Designing a minibinder against a Haloplanus TrkA family protein

The target was a TrkA family potassium uptake protein from the salt-loving archaeon Haloplanus.

Target sequence: MKIRSLRRSTDETTDDGSGVDFCVLGGGPVAAAIARSLHADGHLVTAVDEGSDGAADHRVVRGDPTDLQQLAAADIGDGSTVIVATPRDERNLLLAQLVRTHFGVADVVVRVNDPDRHDVVAAAGHDPFCVSTALSTALVDELTRPVRENA

The starting design, a minibinder of 91 residues: MKKIVELSPEDVKIAELAQKIAFELVKDKDILLVPDLPTEDGILTILGVKKVGDEYRRYTEVFKVKVKDDEEKKEFLRYRLKKLLKKLKEQ

In silico complex, binder last:
Amino acid sequence: MKIRSLRRSTDETTDDGSGVDFCVLGGGPVAAAIARSLHADGHLVTAVDEGSDGAADHRVVRGDPTDLQQLAAADIGDGSTVIVATPRDERNLLLAQLVRTHFGVADVVVRVNDPDRHDVVAAAGHDPFCVSTALSTALVDELTRPVRENA
Amino acid sequence: MKKIVELSPEDVKIAELAQKIAFELVKDKDILLVPDLPTEDGILTILGVKKVGDEYRRYTEVFKVKVKDDEEKKEFLRYRLKKLLKKLKEQ
Repeated sequence: MKIRSLRRSTDETTDDGSGVDFCVLGGGPVAAAIARSLHADGHLVTAVDEGSDGAADHRVVRGDPTDLQQLAAADIGDGSTVIVATPRDERNLLLAQLVRTHFGVADVVVRVNDPDRHDVVAAAGHDPFCVSTALSTALVDELTRPVRENA
Repeated sequence: MKKIVELSPEDVKIAELAQKIAFELVKDKDILLVPDLPTEDGILTILGVKKVGDEYRRYTEVFKVKVKDDEEKKEFLRYRLKKLLKKLKEQ
């Protein structure tokens, strides 16, 4: 039984000597939306974004996420989840390898832009998510939800 | 003991170049070539994954990148990636 998400406590001691809860790698609307949503939910978030100087309520490290100095500035710790969310699949695969290898991060979620690649990316040992699949699934589920009649 | 691999900017550039070439070469979405980061000794590992029906087959190529010239690096990486791709397709 998995109850990981139900064990949030504001009064317990934090065990992570350092590091953000989430680090979002990449720029663009998807990455920004993920970072904003996680921040709004109360998580400590850093985004690494090379192309934007827009306002954000969470911390932003401006730069290329393949630059080791930019990643070192992102405050990634052992308990951090890294979300690799650029619009380019080949870049996301490199970034996933980089953060696993150089920072020892175990919890890395990888955006896959081409849904046809999802399964082979998973088979390669990554934890993929596909934005178009997630969106289409959510919309279809909403449009086809059974009408509540005897509730 | 916790081991974090020390990487140089050059190591990242080699891996980035290899990943870029891998994506250029592979047209079949049932196949993925995933270059890893080089080891301290300059050894690059490339994982190849192919979907065959409901199964996935994996091959690994391991080689050292010895060339220093940028154009020779590209040609060398392309040659090695093509060999792995051909091997993967022969299954």

All structures and binding outcomes described here were predicted by computer, and none was measured.

The site was mostly helical. On the target, Leu93, Leu94, Leu98, Val120 and Val121 offered nonpolar surface, alongside the charged Asp89, Glu90, Arg91, Asp114, Asp116, Arg117 and Asp119. The binder laid its first helix against the region around target Leu93, its strands over the stretch from Asp119 to Ala124, and its N-terminal loop beside Thr101 and His102. Each trial modified the running best, which at first was the starting design.

The first trial considered K51W with R58L. Relative to the running best, predicted affinity was greatly lowered. On the binder's second and third strands, Lys51 had formed a salt bridge with target Asp119, and Arg58 had donated a hydrogen bond to the backbone of target Ala123. Tryptophan cannot supply that charge, nor leucine that bond. The variant could not be placed reliably on the target, however, so its contacts remained unknown.

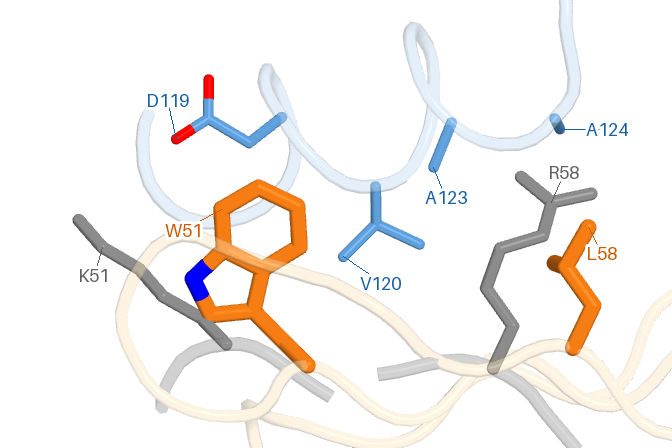
K51W and R58L are shown near target Asp119, Val120, Ala123 and Ala124, with old side chains gray, new ones orange and target residues blue. Here and below, any dashes link polar atoms that lie close in one sampled model; some don't hold up in repeat predictions, and the text doesn't count them.

After E6M and D30H, predicted binding was on par with that of the running best. Both positions lay in binder loops. Neither side chain at position 6 made lasting contact with the target, and position 30 only grazed target Val120. The salt bridge from binder Glu16 to target Arg91 disappeared without evident cost.

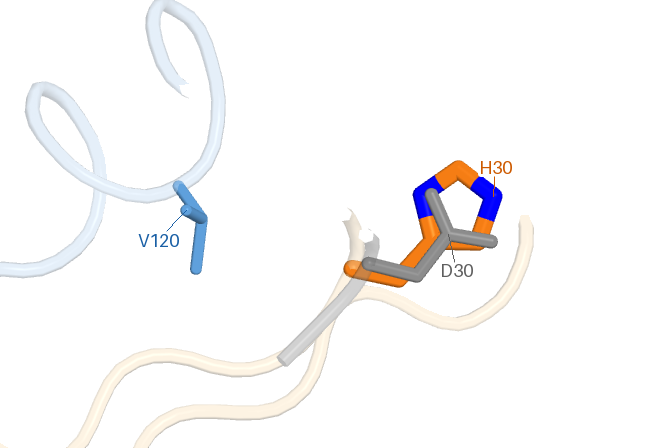
D30H is shown beside target Val120.

The variant carrying E6R, L37I and R58N was predicted to preserve affinity. Binder Arg6 stayed free of the target. The binder's loop residue Leu37 had rested against target Gln97, Leu98 and Thr101, whereas isoleucine reached only Leu98. Binder Asn58 lost the hydrogen bond to target Ala123, and binder Lys51 lost its salt bridge, while binder Val49 gained contact with Ala123. Neither polar link therefore seemed indispensable, and their loss was an incomplete explanation for the first trial.

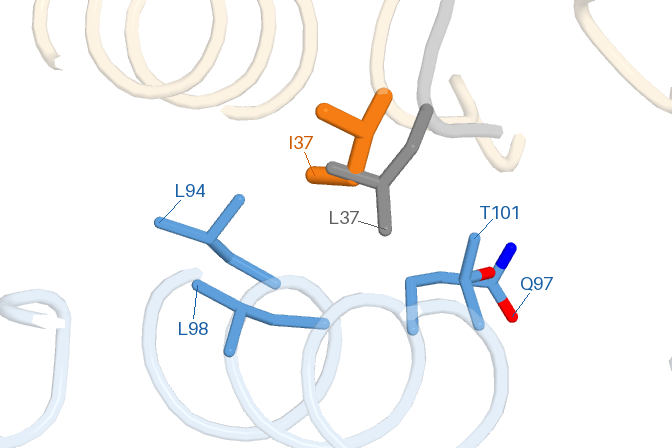
L37I is shown with target Leu94, Gln97, Leu98 and Thr101.

The binder was next altered by E6Q, D30S and L37S. Its modelled grip on the target stayed about as it was. Gln6 and Ser30 made only glancing contact, and the small, polar Ser37 gave up leucine's packing. Meanwhile binder Leu7 settled against target Leu68, Leu98 and Thr101, perhaps compensating by covering some of the same surface.

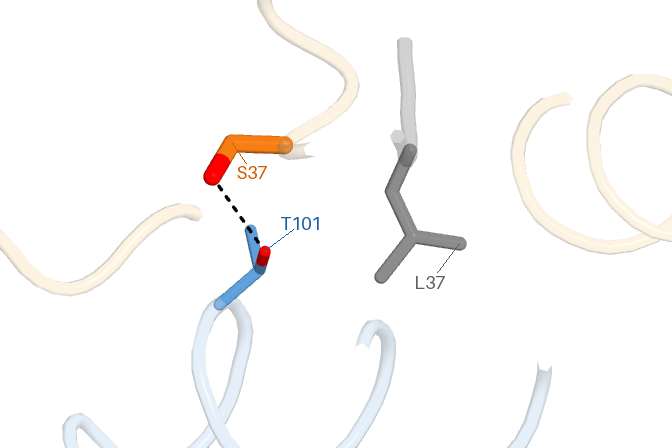
L37S is shown near target Thr101, with the old binder overlaid on the new pose.

Next came F23N with L47H. Relative to the running best, computed affinity fell sharply. From the binder's first helix, Phe23 had spread its ring across target Asp89, Glu90, Leu93 and Arg117. Even charged side chains have carbon stems on which a ring can lie. Asparagine retained only Glu90, and His47, on the binder's second strand, lost leucine's contact with target Ala124. Lost packing was the likely cause, though the two substitutions could not be separated.

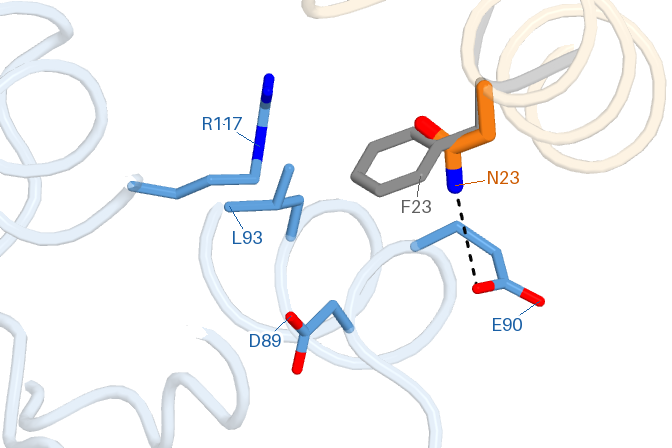
F23N is shown among target Asp89, Glu90, Leu93 and Arg117.

Binding after E6D and F23S was predicted to be far worse than that of the running best. Binder Asp6 had no stable partner, and Ser23 touched only target Glu90. Binder Lys29 also left target Arg117. Since position 6 had already tolerated several side chains, removal of the ring was the more plausible explanation.

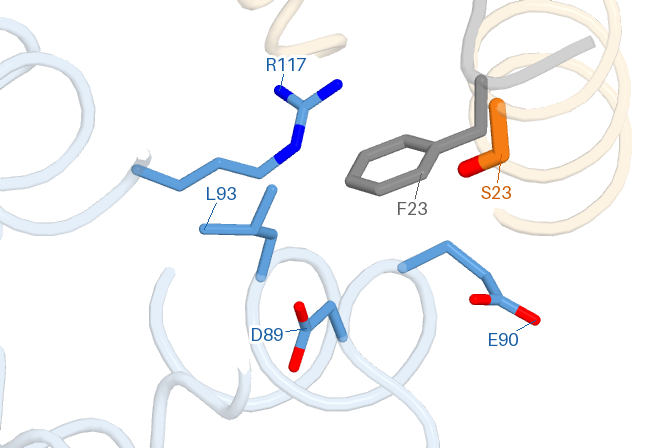
F23S is shown with target Asp89, Glu90, Leu93 and Arg117.

The variant with K2E, K29E and L47Y was predicted to lower affinity. In a binder loop, Lys29 had lain against target Asp114, Asp116 and Arg117, forming a salt bridge with Asp114. Glutamate lost that bridge and put a negative charge beside Asp116, which was probably unfavorable. Binder Tyr47 also lost contact with target Ala124, and Glu2 lost a faint contact with target Asp78, so the charge reversal may not have acted alone.

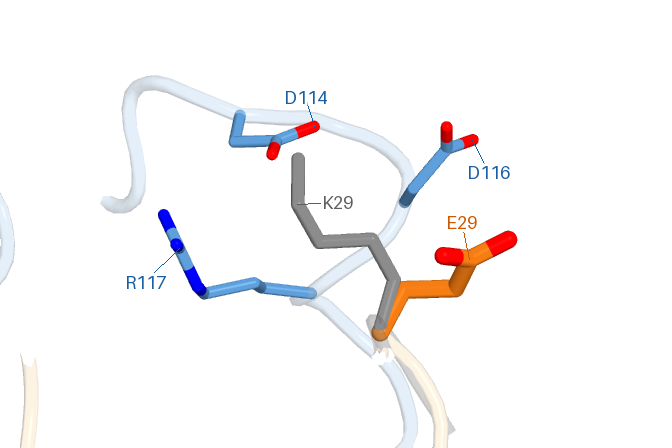
K29E is shown beside target Asp114, Asp116 and Arg117.

The binder's loops were then altered by V5I, L7V and L37P. Its predicted grip was essentially unchanged. Ile5 lost valine's backbone hydrogen bonds to target Thr101 and His102 but met Leu68 and Phe103. Binder Val7 kept target His102 and added Leu68, while Pro37 lay against target Leu98 and His102. New nonpolar contacts may have balanced the lost bonds.

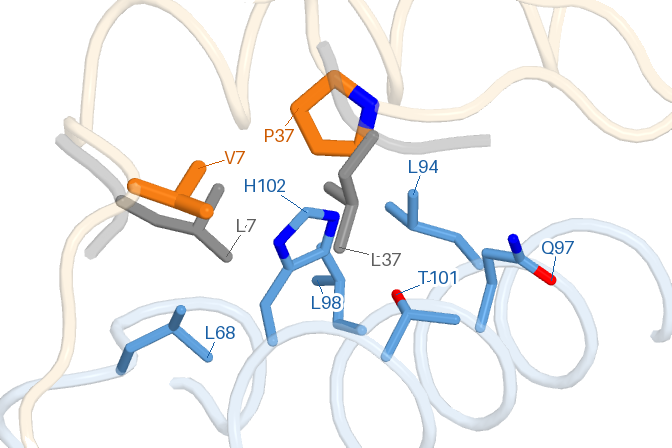
L37P and L7V are shown with target Leu68, Leu94, Gln97, Leu98, Thr101 and His102.

The following trial considered E16Q and F23Y, both in the binder's first helix. Expected affinity dropped below that of the running best. Gln16 stayed against target Leu94 but lost the salt bridge to Arg91. Tyr23 kept target Glu90 and Arg117 while losing Asp89 and Leu93. The bridge had vanished harmlessly before, which pointed tentatively to the tyrosine.

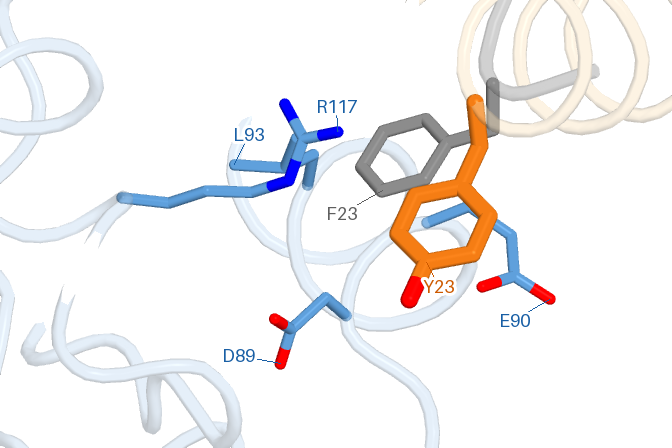
F23Y is shown among target Asp89, Glu90, Leu93 and Arg117.

With L7A, Q19I and F23H, modelled binding was worse than that of the running best. Binder Ala7 no longer reached target His102, and the smaller, more polar ring of His23 retained only target Glu90. In the binder's first helix, Ile19 touched target Glu90 and Leu94, where glutamine had touched Glu90 and Leu93. The losses at positions 7 and 23 could account for the decline, leaving the effect of Ile19 unresolved.

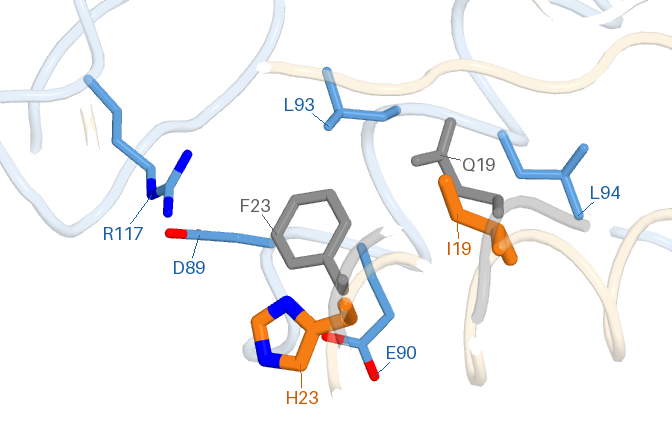
F23H and Q19I are shown with target Asp89, Glu90, Leu93, Leu94 and Arg117.

The variant combining F23K, D36K and L47F was predicted to lower affinity greatly. Binder Lys23 formed a salt bridge with target Glu90 but abandoned Asp89, Leu93 and Arg117. Binder Phe47 maintained contact with target Ala124, and loop position 36 remained at the margin of the interface. A new charge pair apparently could not make up for the ring's broad packing.

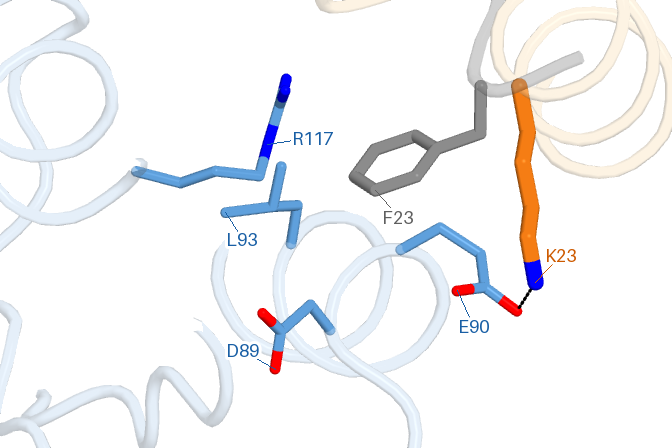
F23K is shown near target Asp89, Glu90, Leu93 and Arg117.

The binder was altered by S8K, F23Y and L37R, and its computed grip loosened. This time Tyr23 kept all of phenylalanine's neighbors and added a hydrogen bond to target Asp89. However, binder Arg37 only brushed target Gln97, Lys8 lost serine's slight touch on target Leu68, and binder Leu32 came away from target Leu93. Those losses, or the cost of partly burying a hydroxyl group, may have outweighed the added bond.

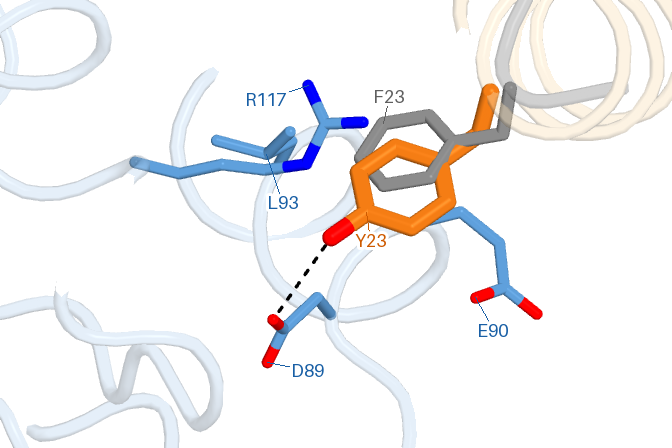
F23Y is shown beside target Asp89, Glu90, Leu93 and Arg117.

Another trial considered I4T, E6K and F23L. Relative to the running best, predicted affinity was much reduced. Neither Thr4 nor Lys6 engaged the target, yet Leu23 touched the same target residues as phenylalanine. Elsewhere, binder Val5 and Val12 lost packing and Lys29 lost its salt bridge. The contacts at position 23 did not explain the result, although a branched side chain may fit this surface less closely than a flat ring.

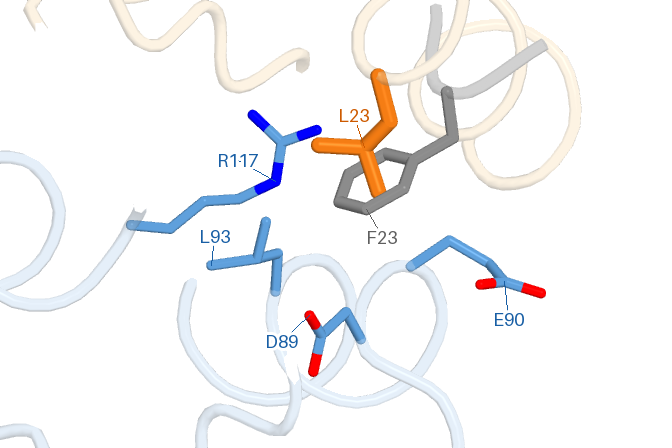
F23L is shown among target Asp89, Glu90, Leu93 and Arg117.

Binding after A15G and L37Q was computed to be far worse than that of the running best. Binder position 15 skimmed target Leu94 before and after, while Gln37 kept only a faint contact with target Gln97. Serine had shed similar packing without penalty, so this loss hardly explained so large a drop. Glycine may have destabilized the binder's first helix, but it was never tried alone.

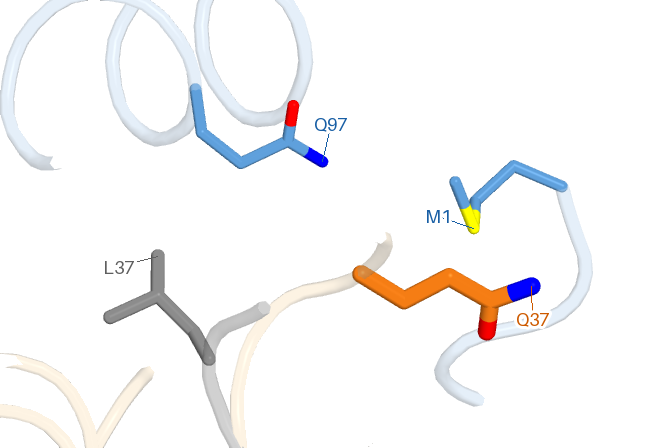
L37Q is shown with target Met1 and Gln97, with the old binder overlaid on the new pose.

The variant with L7A and D36E was predicted to be affinity-lowering. The longer Glu36 settled against target Gln97, which also gained hydrogen bonds from the nearby binder backbone. Ala7, however, scarcely reached target His102. Binder Val5 and Val12 lost their packing against target Thr101 and Leu68, respectively, and the salt bridge of binder Lys29 broke. Both variants containing L7A had now fared worse, suggesting that alanine was too small there.

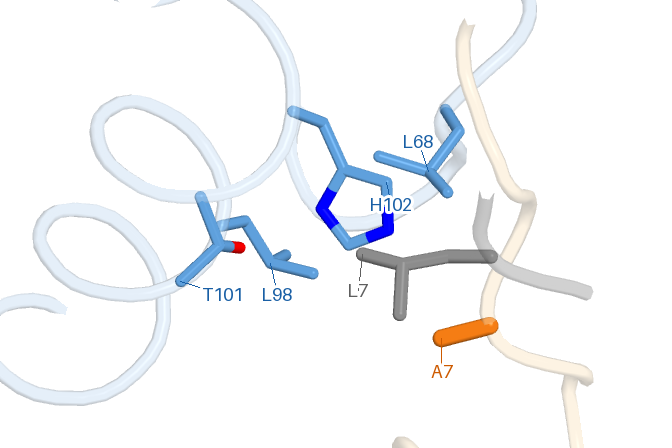
L7A is shown near target Leu68, Leu98, Thr101 and His102.

The binder was then altered by F23Q and R58V. Its predicted grip loosened greatly. These substitutions removed the ring that had lain on target Asp89, Glu90, Leu93 and Arg117, and the side chain that had bonded to target Ala123. That bond had been lost before without evident cost, so the missing ring was the likelier cause. No reliable placement on the target emerged, however, and new contacts could not be examined.

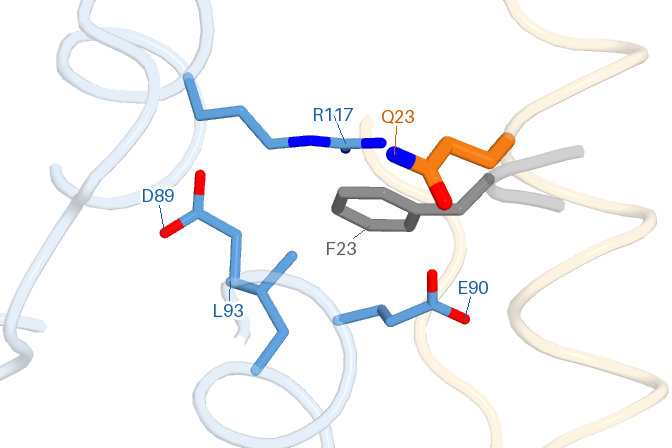
F23Q is shown with target Asp89, Glu90, Leu93 and Arg117.

The next trial considered I4A, Q19I and D30N. Predicted affinity was raised, and all three substitutions were carried forward in a new running best. Binder Ala4 nestled against target Phe103, where isoleucine had merely grazed Thr101 and His102. Binder Ile19 kept glutamine's neighbors, target Glu90 and Leu93, plausibly offering the leucine a better nonpolar match, while binder Asn30 remained peripheral. Binder Leu7 gained target Thr101 and binder Val12 gained target Leu98, although the salt bridge of binder Glu16 was lost. Better packing was a reasonable inference, but no single substitution could be credited.

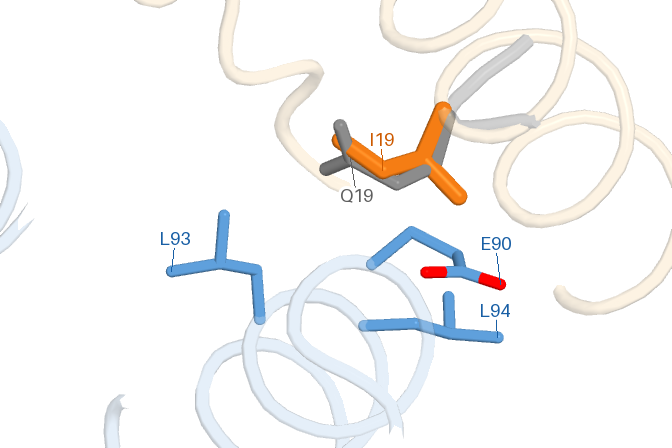
Q19I is shown with target Glu90, Leu93 and Leu94.

Binding after M1S and K3V was predicted to be better than that of the new running best, and both substitutions were kept. Binder position 1 stayed clear of the target, but Val3 lay against target His102, whereas lysine had found no steady partner. The backbones of binder Ala4 and Val5 also gained hydrogen bonds to the backbone of His102. Valine favors an extended chain and may have helped align this segment, though its effect was not separated from that of Ser1.

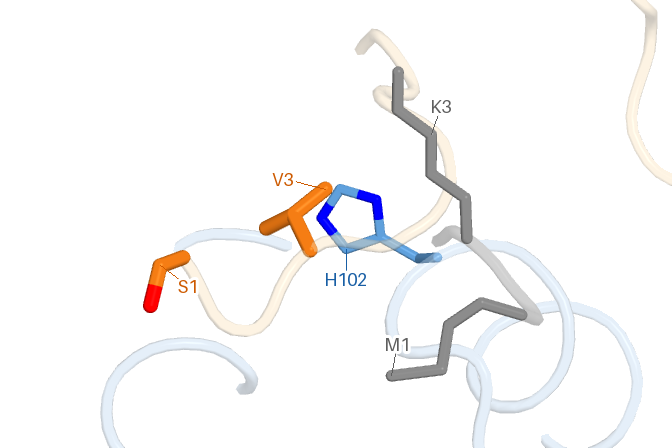
M1S and K3V are shown near target His102, with the old binder overlaid on the new pose.

That design was the best overall and was predicted to bind far better than the start. It carried M1S, K3V, I4A, Q19I and D30N, and its interface was modelled with confidence.

Final sequence: SKVAVELSPEDVKIAELAIKIAFELVKDKNILLVPDLPTEDGILTILGVKKVGDEYRRYTEVFKVKVKDDEEKKEFLRYRLKKLLKKLKEQ

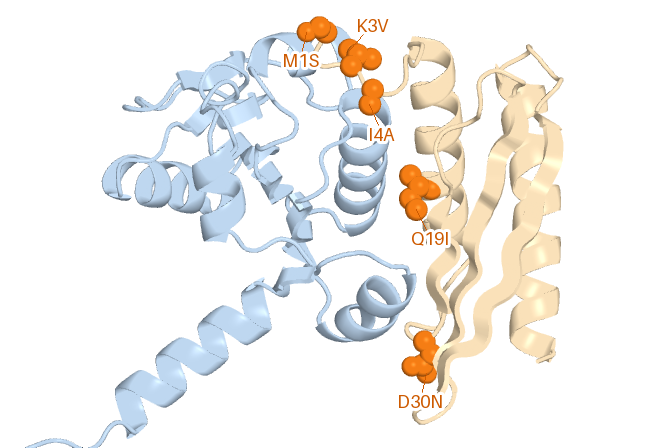
The final complex is shown with the target pale blue, the binder pale orange and the side chains that differ from the start as orange spheres.

Taken together, the predictions favored phenylalanine at binder position 23, lying across target Asp89, Glu90, Leu93 and Arg117. Every variant that replaced it fared worse, and far worse when the replacement was not aromatic, although other substitutions always came with it. The predictions also favored an N-terminal segment bonded to the backbone of target Thr101 and His102, with binder Val3, Ala4, Val5 and a nonpolar side chain larger than alanine at position 7. The best design placed nonpolar Ile19 and Leu32 against target Leu93, positive Lys29 by target Asp114, and Leu47 on target Ala124. Binder positions 6 and 30 were permissive, position 37 accepted some replacements, and the salt bridges of Glu16 and Lys51 appeared dispensable. The predictions argued, less certainly, against a negative charge at position 29, glycine at helix position 15, aromatic rings at position 47 and nonpolar side chains at position 58.